Design review: a 90-residue minibinder for a FAS1-like dehydratase domain-containing protein

The target is a FAS1-like dehydratase domain-containing protein from Pseudomonadota; the sequence shown may be one domain of it.

Target sequence: MDAALADRAAAPDPQEWVGRREEAVDLVTSGPVMALAALLDYETTPWPSGTLPPLAHWFYALARTPQAQLDQDGHEKRGGFLPPIDLPRRMWAGGQLSFLHPVRFGTVFRRSSKIASVEAKQGRSGPLVFVTVEHRYEDSKGLAIQERQDLVYRAAPGAGAAKTVTLHAPPSREADWERTVRPDPVMLFRYSALTYNAHRIHYDRDFCIQHEGYPGLVVHGPLIATLLADLYVRNNPAARVIDFTYRAQLPLFDAAAITLRGKATSDGAELWALTPEGQVAMSAQLKAG

Starting binder sequence: SDEEEADAELIRELKFVAKILSESKKDSPEKKVMLAKLRAVGDDPEAARALAAELKENPAIRKANRAMGVEGSPNYTSYVLLALVLLYAL

Both the structures and the outcomes below are computed by a structure prediction model, and no experiment has tested them.

1. The first design carries one mutation in the binder's helix 1, Arg12Ala. In terms of binding the target, it is predicted to be on par with the reference, here the starting design. Arg12 lies against target Ser140 and Lys141, with its positive charge close to the like charge of Lys141. Ala12 keeps only a marginal contact with Ser140. A plausible reading is that losing the arginine's contact is offset by removing a charge that sat near another of the same sign. The reference stays as it was.

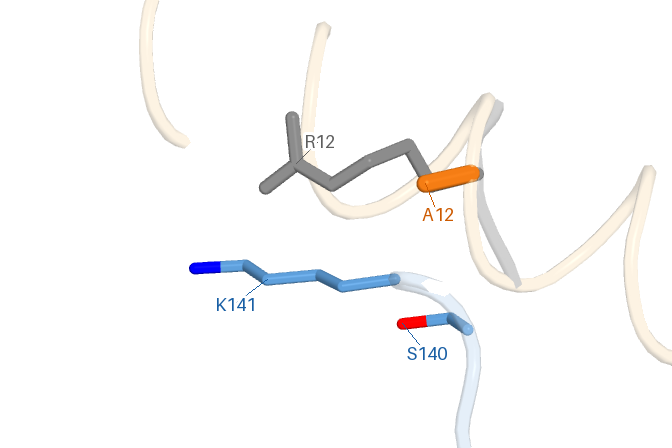
Arg12Ala in close-up, with the old side chain in gray, the new one in orange, and target Ser140 and Lys141 in blue. The close-ups each come from a single predicted structure, whose polar contacts are dashed; the discussion ignores those that don't recur across predictions.

2. The next design combines Arg12Thr in helix 1 with Leu82Gln in helix 5. The pair is predicted to hurt binding badly. In the reference, Arg12 touches target Ser140 and Lys141, while Leu82 rests against target Asp26. In the variant, the model does not settle on a reliable placement for either new side chain, so there are no contacts to compare. Gln82 is more polar than leucine, which may suit a packed position poorly, but the two mutations are not separated here. The reference is kept.

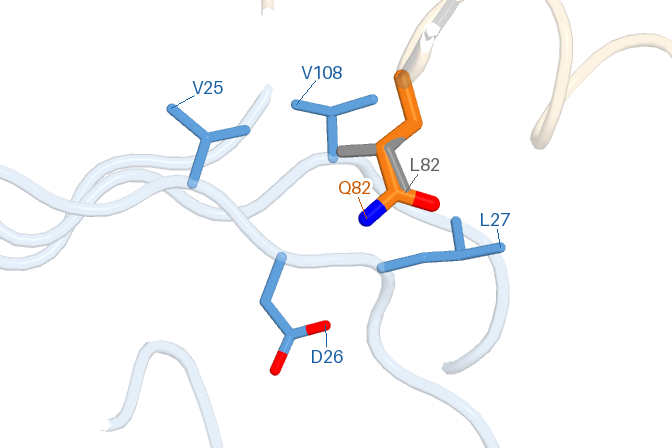
Leu82Gln in close-up, with target Val25, Asp26, Leu27 and Val108.

3. This design joins Tyr79Phe in helix 5 with Leu90Gln in the loop at the binder's C-terminus. The variant has been scored against the reference, and its predicted binding was judged equivalent. Phe79 still lies against target Leu27, as Tyr79 does. Gln90 has only a faint contact with target Val25, where Leu90 packs more fully. The preserved contact at 79 suggests that an aromatic ring is enough there without the tyrosine hydroxyl, though the paired change leaves some doubt. The starting design remains the reference.

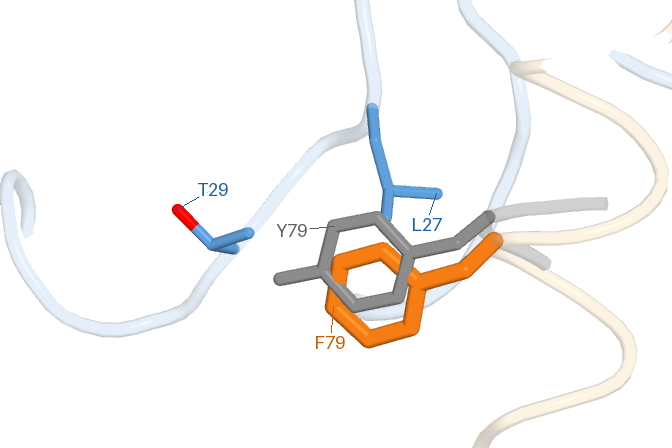
Tyr79Phe in close-up, with target Leu27 and Thr29.

4. Here the single mutation is Ser78Met in helix 5. In terms of binding the target, it presumably leaves the binder on par with the reference. Ser78 touches target Leu27, and its side chain hydrogen-bonds to the backbone of target Gly106. Met78 gives up that hydrogen bond but reaches both Leu27 and target Thr107, and binder Glu13 gains a hydrogen bond to the backbone of target Val108. The likely reading is a trade, with a polar contact exchanged for a larger nonpolar one. The reference does not change.

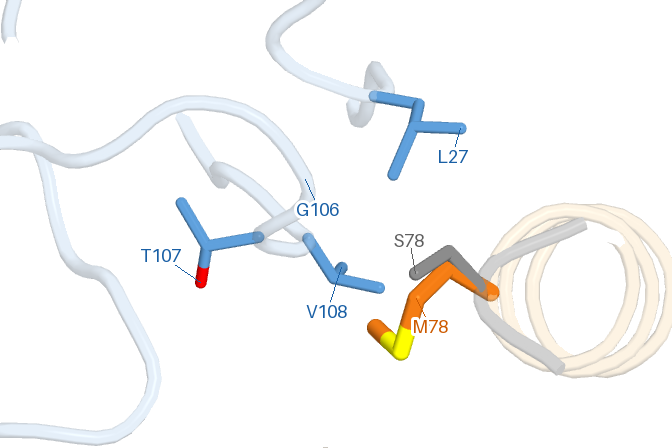
Ser78Met in close-up, with target Leu27, Gly106, Thr107 and Val108.

5. Position 12 changes again, this time as Arg12Ser alone. The mutation is predicted to be neutral for binding. Ser12 loses the arginine's contact with target Lys141 and keeps only a slight touch on target Ser140. That is much the same picture as with alanine at this position. The arginine's reach toward Ser140 and Lys141 seems to contribute little overall, perhaps because its charge lies close to that of Lys141. The reference carries on unaltered.

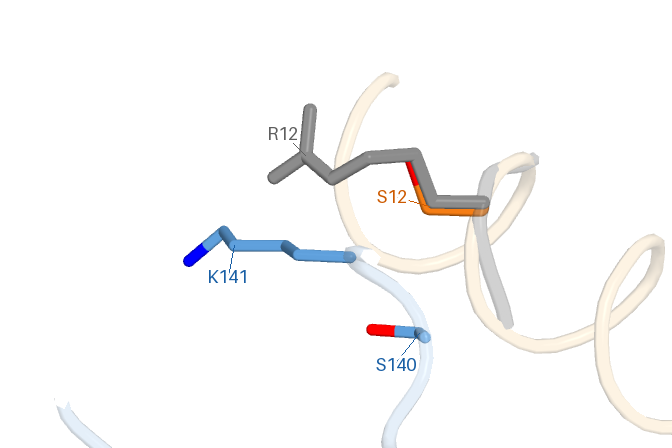
Arg12Ser in close-up, with target Ser140 and Lys141.

6. This design pairs Ile20Thr in helix 1 with Leu82Phe in helix 5. The variant has been scored against the reference, and its predicted binding was judged worse. Ile20 lies against target Arg110, and Thr20 only grazes it. Phe82, by contrast, spreads from target Asp26 onto Val25 and Leu27 as well. Nearby, binder Phe16 gains contact with Arg110, and binder Ser78 with target Gly106. The smaller, more polar threonine may cost more than these gains return, but neither mutation is isolated. The reference is retained.

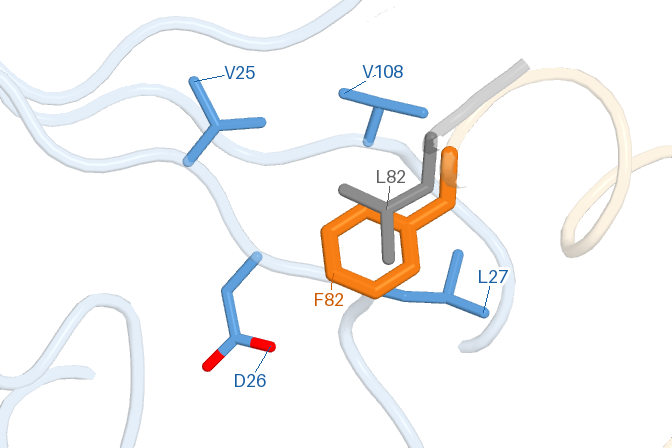
Leu82Phe in close-up, with target Val25, Asp26, Leu27 and Val108.

7. Position 20 is now changed alone, as Ile20Pro. In terms of binding the target, the mutation presumably makes the binder inferior to the reference. Pro20 still touches target Arg110, as Ile20 does, and binder Leu86 even gains a contact with target Val25. The contacts therefore do not explain the loss. One possible cause is the helix itself, since proline has no backbone N-H to contribute to helical hydrogen bonding. The starting design is still the reference.

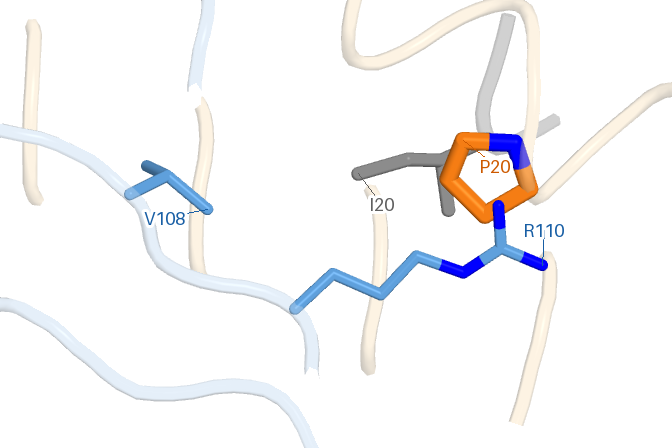
Ile20Pro in close-up, with target Val108 and Arg110.

8. Two helix 5 mutations come together here, Ser78Asn and Leu82Glu. Together they are predicted to hurt binding. Asn78 keeps the side-chain hydrogen bond to the backbone of target Gly106, stays against target Leu27 and adds contact with Gly106. Glu82 touches Leu27 and hydrogen-bonds to its backbone, but its negative charge now sits close to that of target Asp26, where the uncharged Leu82 had rested. That repulsion is a plausible cost, although the pair was tried only as a unit. The reference is not replaced.

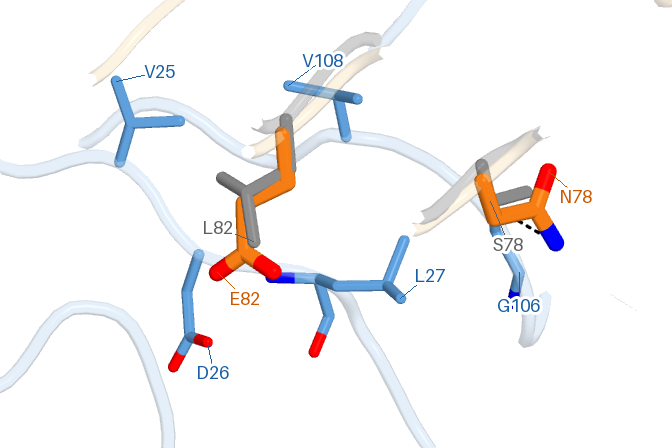
Leu82Glu and Ser78Asn in close-up, with target Val25, Asp26, Leu27, Gly106 and Val108.

9. The mutation in this design is Ser78Leu. The variant has been scored against the reference, and its predicted binding was judged equivalent. Leu78 lies against target Leu27 and Gly106 but cannot make the side-chain hydrogen bond that Ser78 gives to the Gly106 backbone. Binder Glu13 gains contact with target Thr107 and a hydrogen bond to the backbone of target Val108. As with methionine, added nonpolar contact appears to balance the lost hydrogen bond. The reference holds.

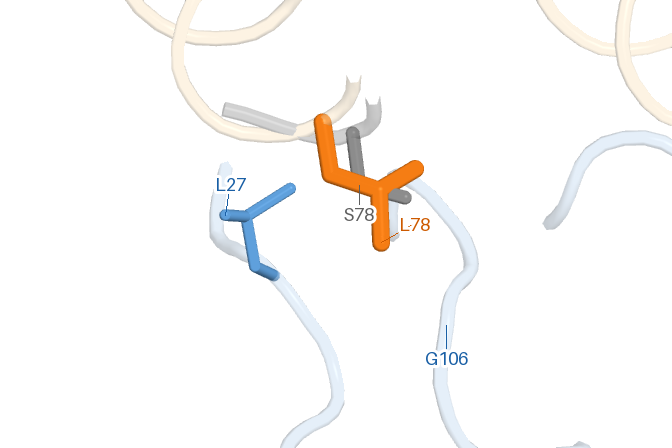
Ser78Leu in close-up, with target Leu27 and Gly106.

10. This design changes helix 1 at one position, Glu13Asn. In terms of binding the target, it is predicted to be on par with the reference. Glu13 hydrogen-bonds to target Thr107 and Ser140 and also lies against Ser140. Asn13 keeps the hydrogen bond to Ser140 and loses the rest. Asparagine is polar but uncharged, so the result suggests that a negative charge is not essential here while the residue's partners are Thr107 and Ser140. The reference remains the starting design.

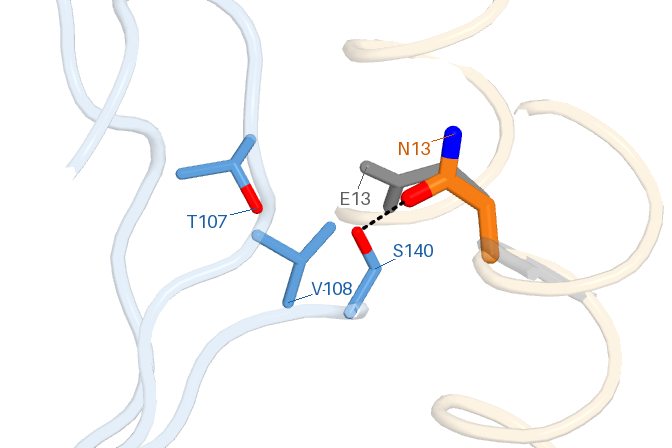
Glu13Asn in close-up, with target Thr107, Val108 and Ser140.

11. Position 82 in helix 5 is changed alone, as Leu82Tyr. The mutation is predicted to help binding. Leu82 rests against target Asp26 only, while Tyr82 covers Val25, Asp26 and Leu27. Elsewhere, binder Glu13 swaps its contact with target Ser140 for a salt bridge to target Arg104, and binder Ser78 gains contact with target Gly106. The larger aromatic side chain probably accounts for the wider contact on the strand. This design becomes the new reference, so Tyr82 is carried forward.

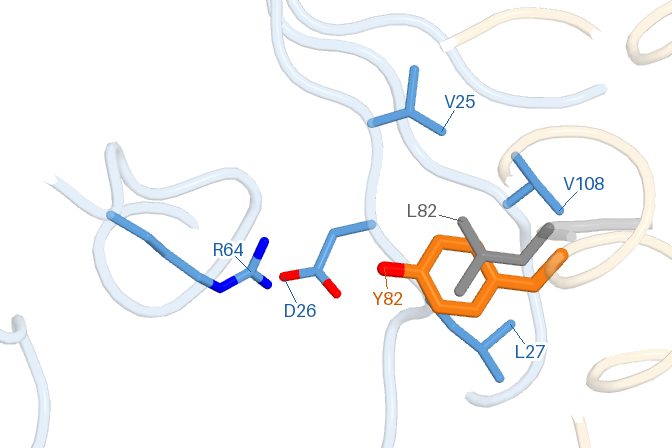
Leu82Tyr in close-up, with target Val25, Asp26, Leu27, Arg64 and Val108.

12. Built on the Tyr82 reference, this design has Glu9Asp/Lys19Asn, both in helix 1. The variant has been scored against the reference, and its predicted binding was judged worse. Glu9 forms a salt bridge with target Arg104 and a hydrogen bond to target Ser140; Asp9, one methylene shorter, holds no lasting contact. Lys19 forms a salt bridge with target Glu138, which the uncharged Asn19 cannot make. Binder Glu13 also exchanges its Arg104 salt bridge for contacts with Thr107 and Ser140. Lost charge pairing is the likely theme, with the shares undivided. The reference stands.

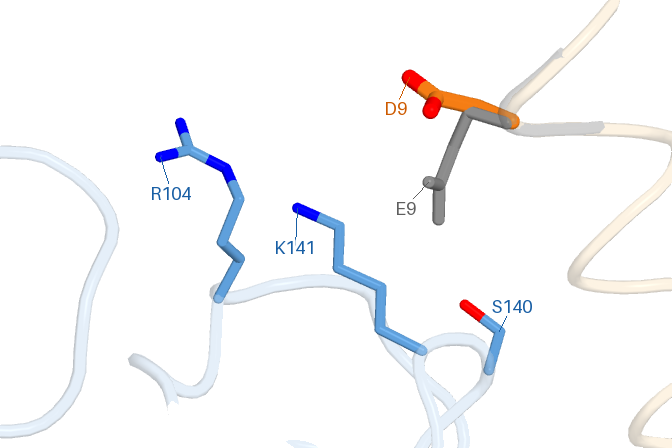
Glu9Asp in close-up, with target Arg104, Ser140 and Lys141.

13. Glu9Asp returns, now joined by Glu13Pro. In terms of binding the target, the pair presumably leaves the binder on par with the reference. Asp9 again has no lasting target contact. Pro13 lies against target Ser140 but cannot form the salt bridge that Glu13 makes with target Arg104. Both links to Arg104 are thus gone without a predicted penalty, and the contacts do not explain why. The Tyr82 design continues as the reference.

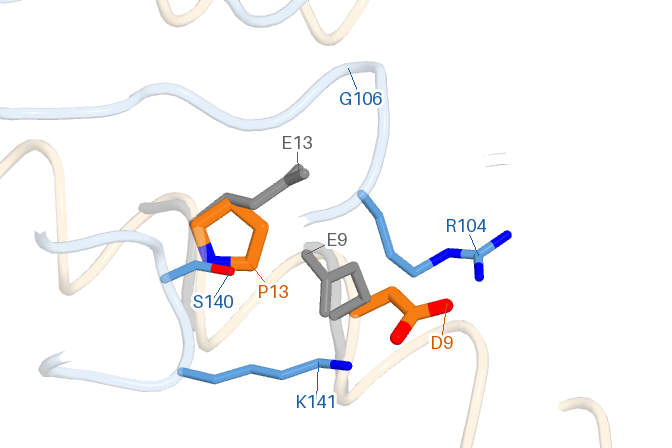
Glu13Pro and Glu9Asp in close-up, with target Arg104, Gly106, Ser140 and Lys141.

14. This design combines Glu13Asp in helix 1 with Leu90Val in the C-terminal loop. The pair is predicted to help binding. Asp13 keeps the salt bridge to target Arg104 and adds a hydrogen bond to target Ser140. Val90 loses the contact that Leu90 makes with target Val25. The gain more likely comes from Asp13, whose acidic group now serves two target residues, but the mutations were not tried apart. Both are carried forward in the new reference, alongside Tyr82.

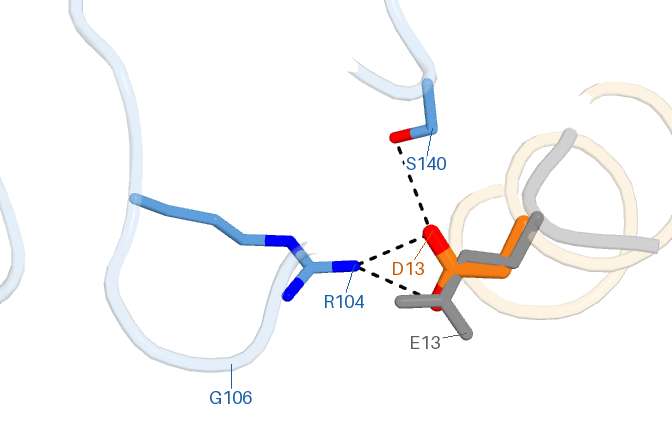
Glu13Asp in close-up, with target Arg104, Gly106 and Ser140.

15. From that reference, the design carries Asp13Gln/Tyr82Leu. The variant has been scored against the reference, and its predicted binding was judged far worse. Gln13 hydrogen-bonds to the backbone of target Gly106 and Val108 but, being uncharged, gives up the salt bridge to target Arg104. Binder Glu9 loses its own Arg104 salt bridge too. Leu82 still reaches target Val25 and Asp26 but no longer Leu27. Losing acidic pairing and aromatic contact together may explain the large drop, though not how it divides. The reference is unchanged.

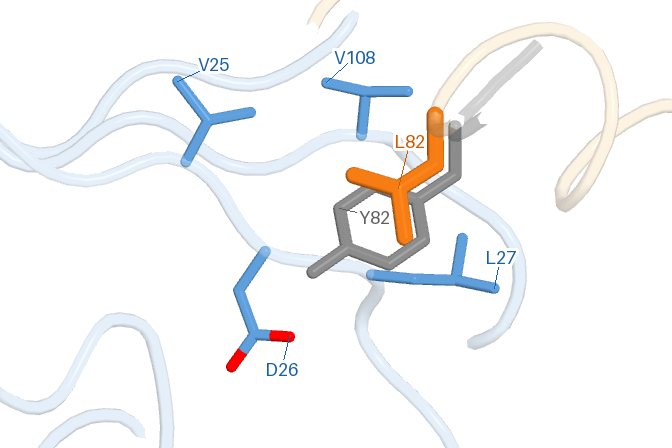
Tyr82Leu in close-up, with target Val25, Asp26, Leu27 and Val108.

16. The last design has the single mutation Ile20Tyr in helix 1. In terms of binding the target, it is predicted to be inferior to the reference. Tyr20 keeps the contact with target Arg110 and adds one with target Val25, while binder Ser78 gains contact with target Leu27. More contact does not bring a better prediction here, and the contacts give no clear reason; the bulkier side chain may simply fit less well. The reference therefore remains the design from paragraph 14.

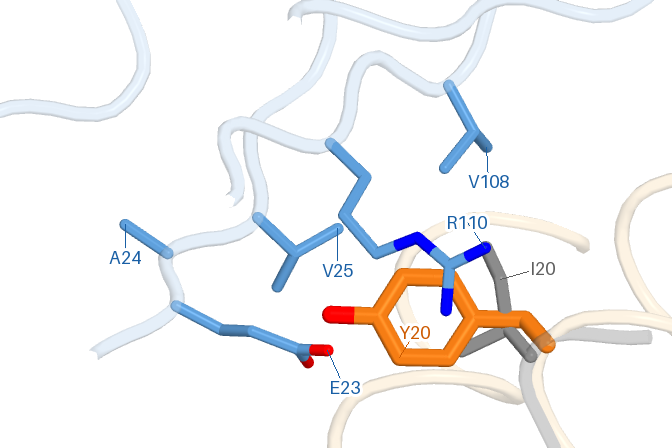
Ile20Tyr in close-up, with target Glu23, Ala24, Val25, Val108 and Arg110.

The best design overall carries Leu82Tyr, Glu13Asp and Leu90Val, and it is predicted to bind far better than the starting design.

Final binder sequence: SDEEEADAELIRDLKFVAKILSESKKDSPEKKVMLAKLRAVGDDPEAARALAAELKENPAIRKANRAMGVEGSPNYTSYVLYALVLLYAV

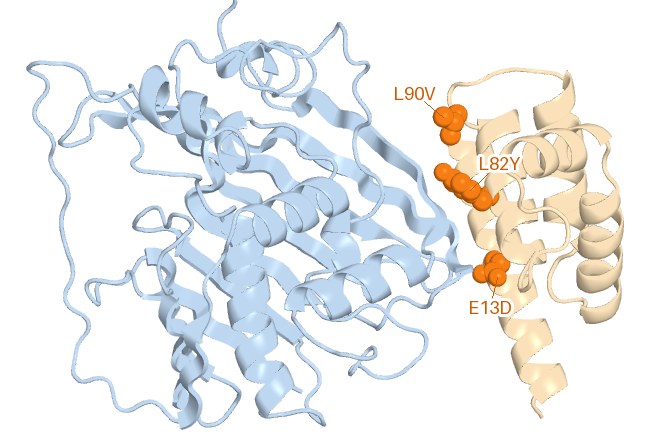
The whole final complex, with the target in pale blue, the binder in pale orange, and the side chains that differ from the start as orange spheres.

What this target wants from a binder, as far as the predictions go, is an aromatic side chain against the Val25-Asp26-Leu27 strand and well-placed charges along helix 1. Position 82 carries the clearest lesson: tyrosine alone improves on leucine. Phenylalanine makes the same contacts but was tried only beside Ile20Thr, so the value of the hydroxyl is open. Glutamine and glutamate at 82 appear only in losing pairs, and a negative charge beside target Asp26 is best avoided.

At position 20, the predictions favor isoleucine against target Arg110. Proline and tyrosine each do worse alone, and threonine does worse in a pair. At position 13, aspartate is the favored choice, facing target Arg104 and Ser140, although its benefit arrived together with Leu90Val. Lys19 is worth keeping opposite target Glu138: Glu9Asp was tolerated beside Glu13Pro but not beside Lys19Asn, which points to the lysine without proving it.

Other positions are more forgiving. Position 78 accepts serine, methionine or leucine, and position 12 accepts alanine or serine in place of arginine. Position 79 seems to need only an aromatic ring. Phe16, Glu23 and Val85 were never varied; their contacts with the target are a reason to keep them, not proof that they matter.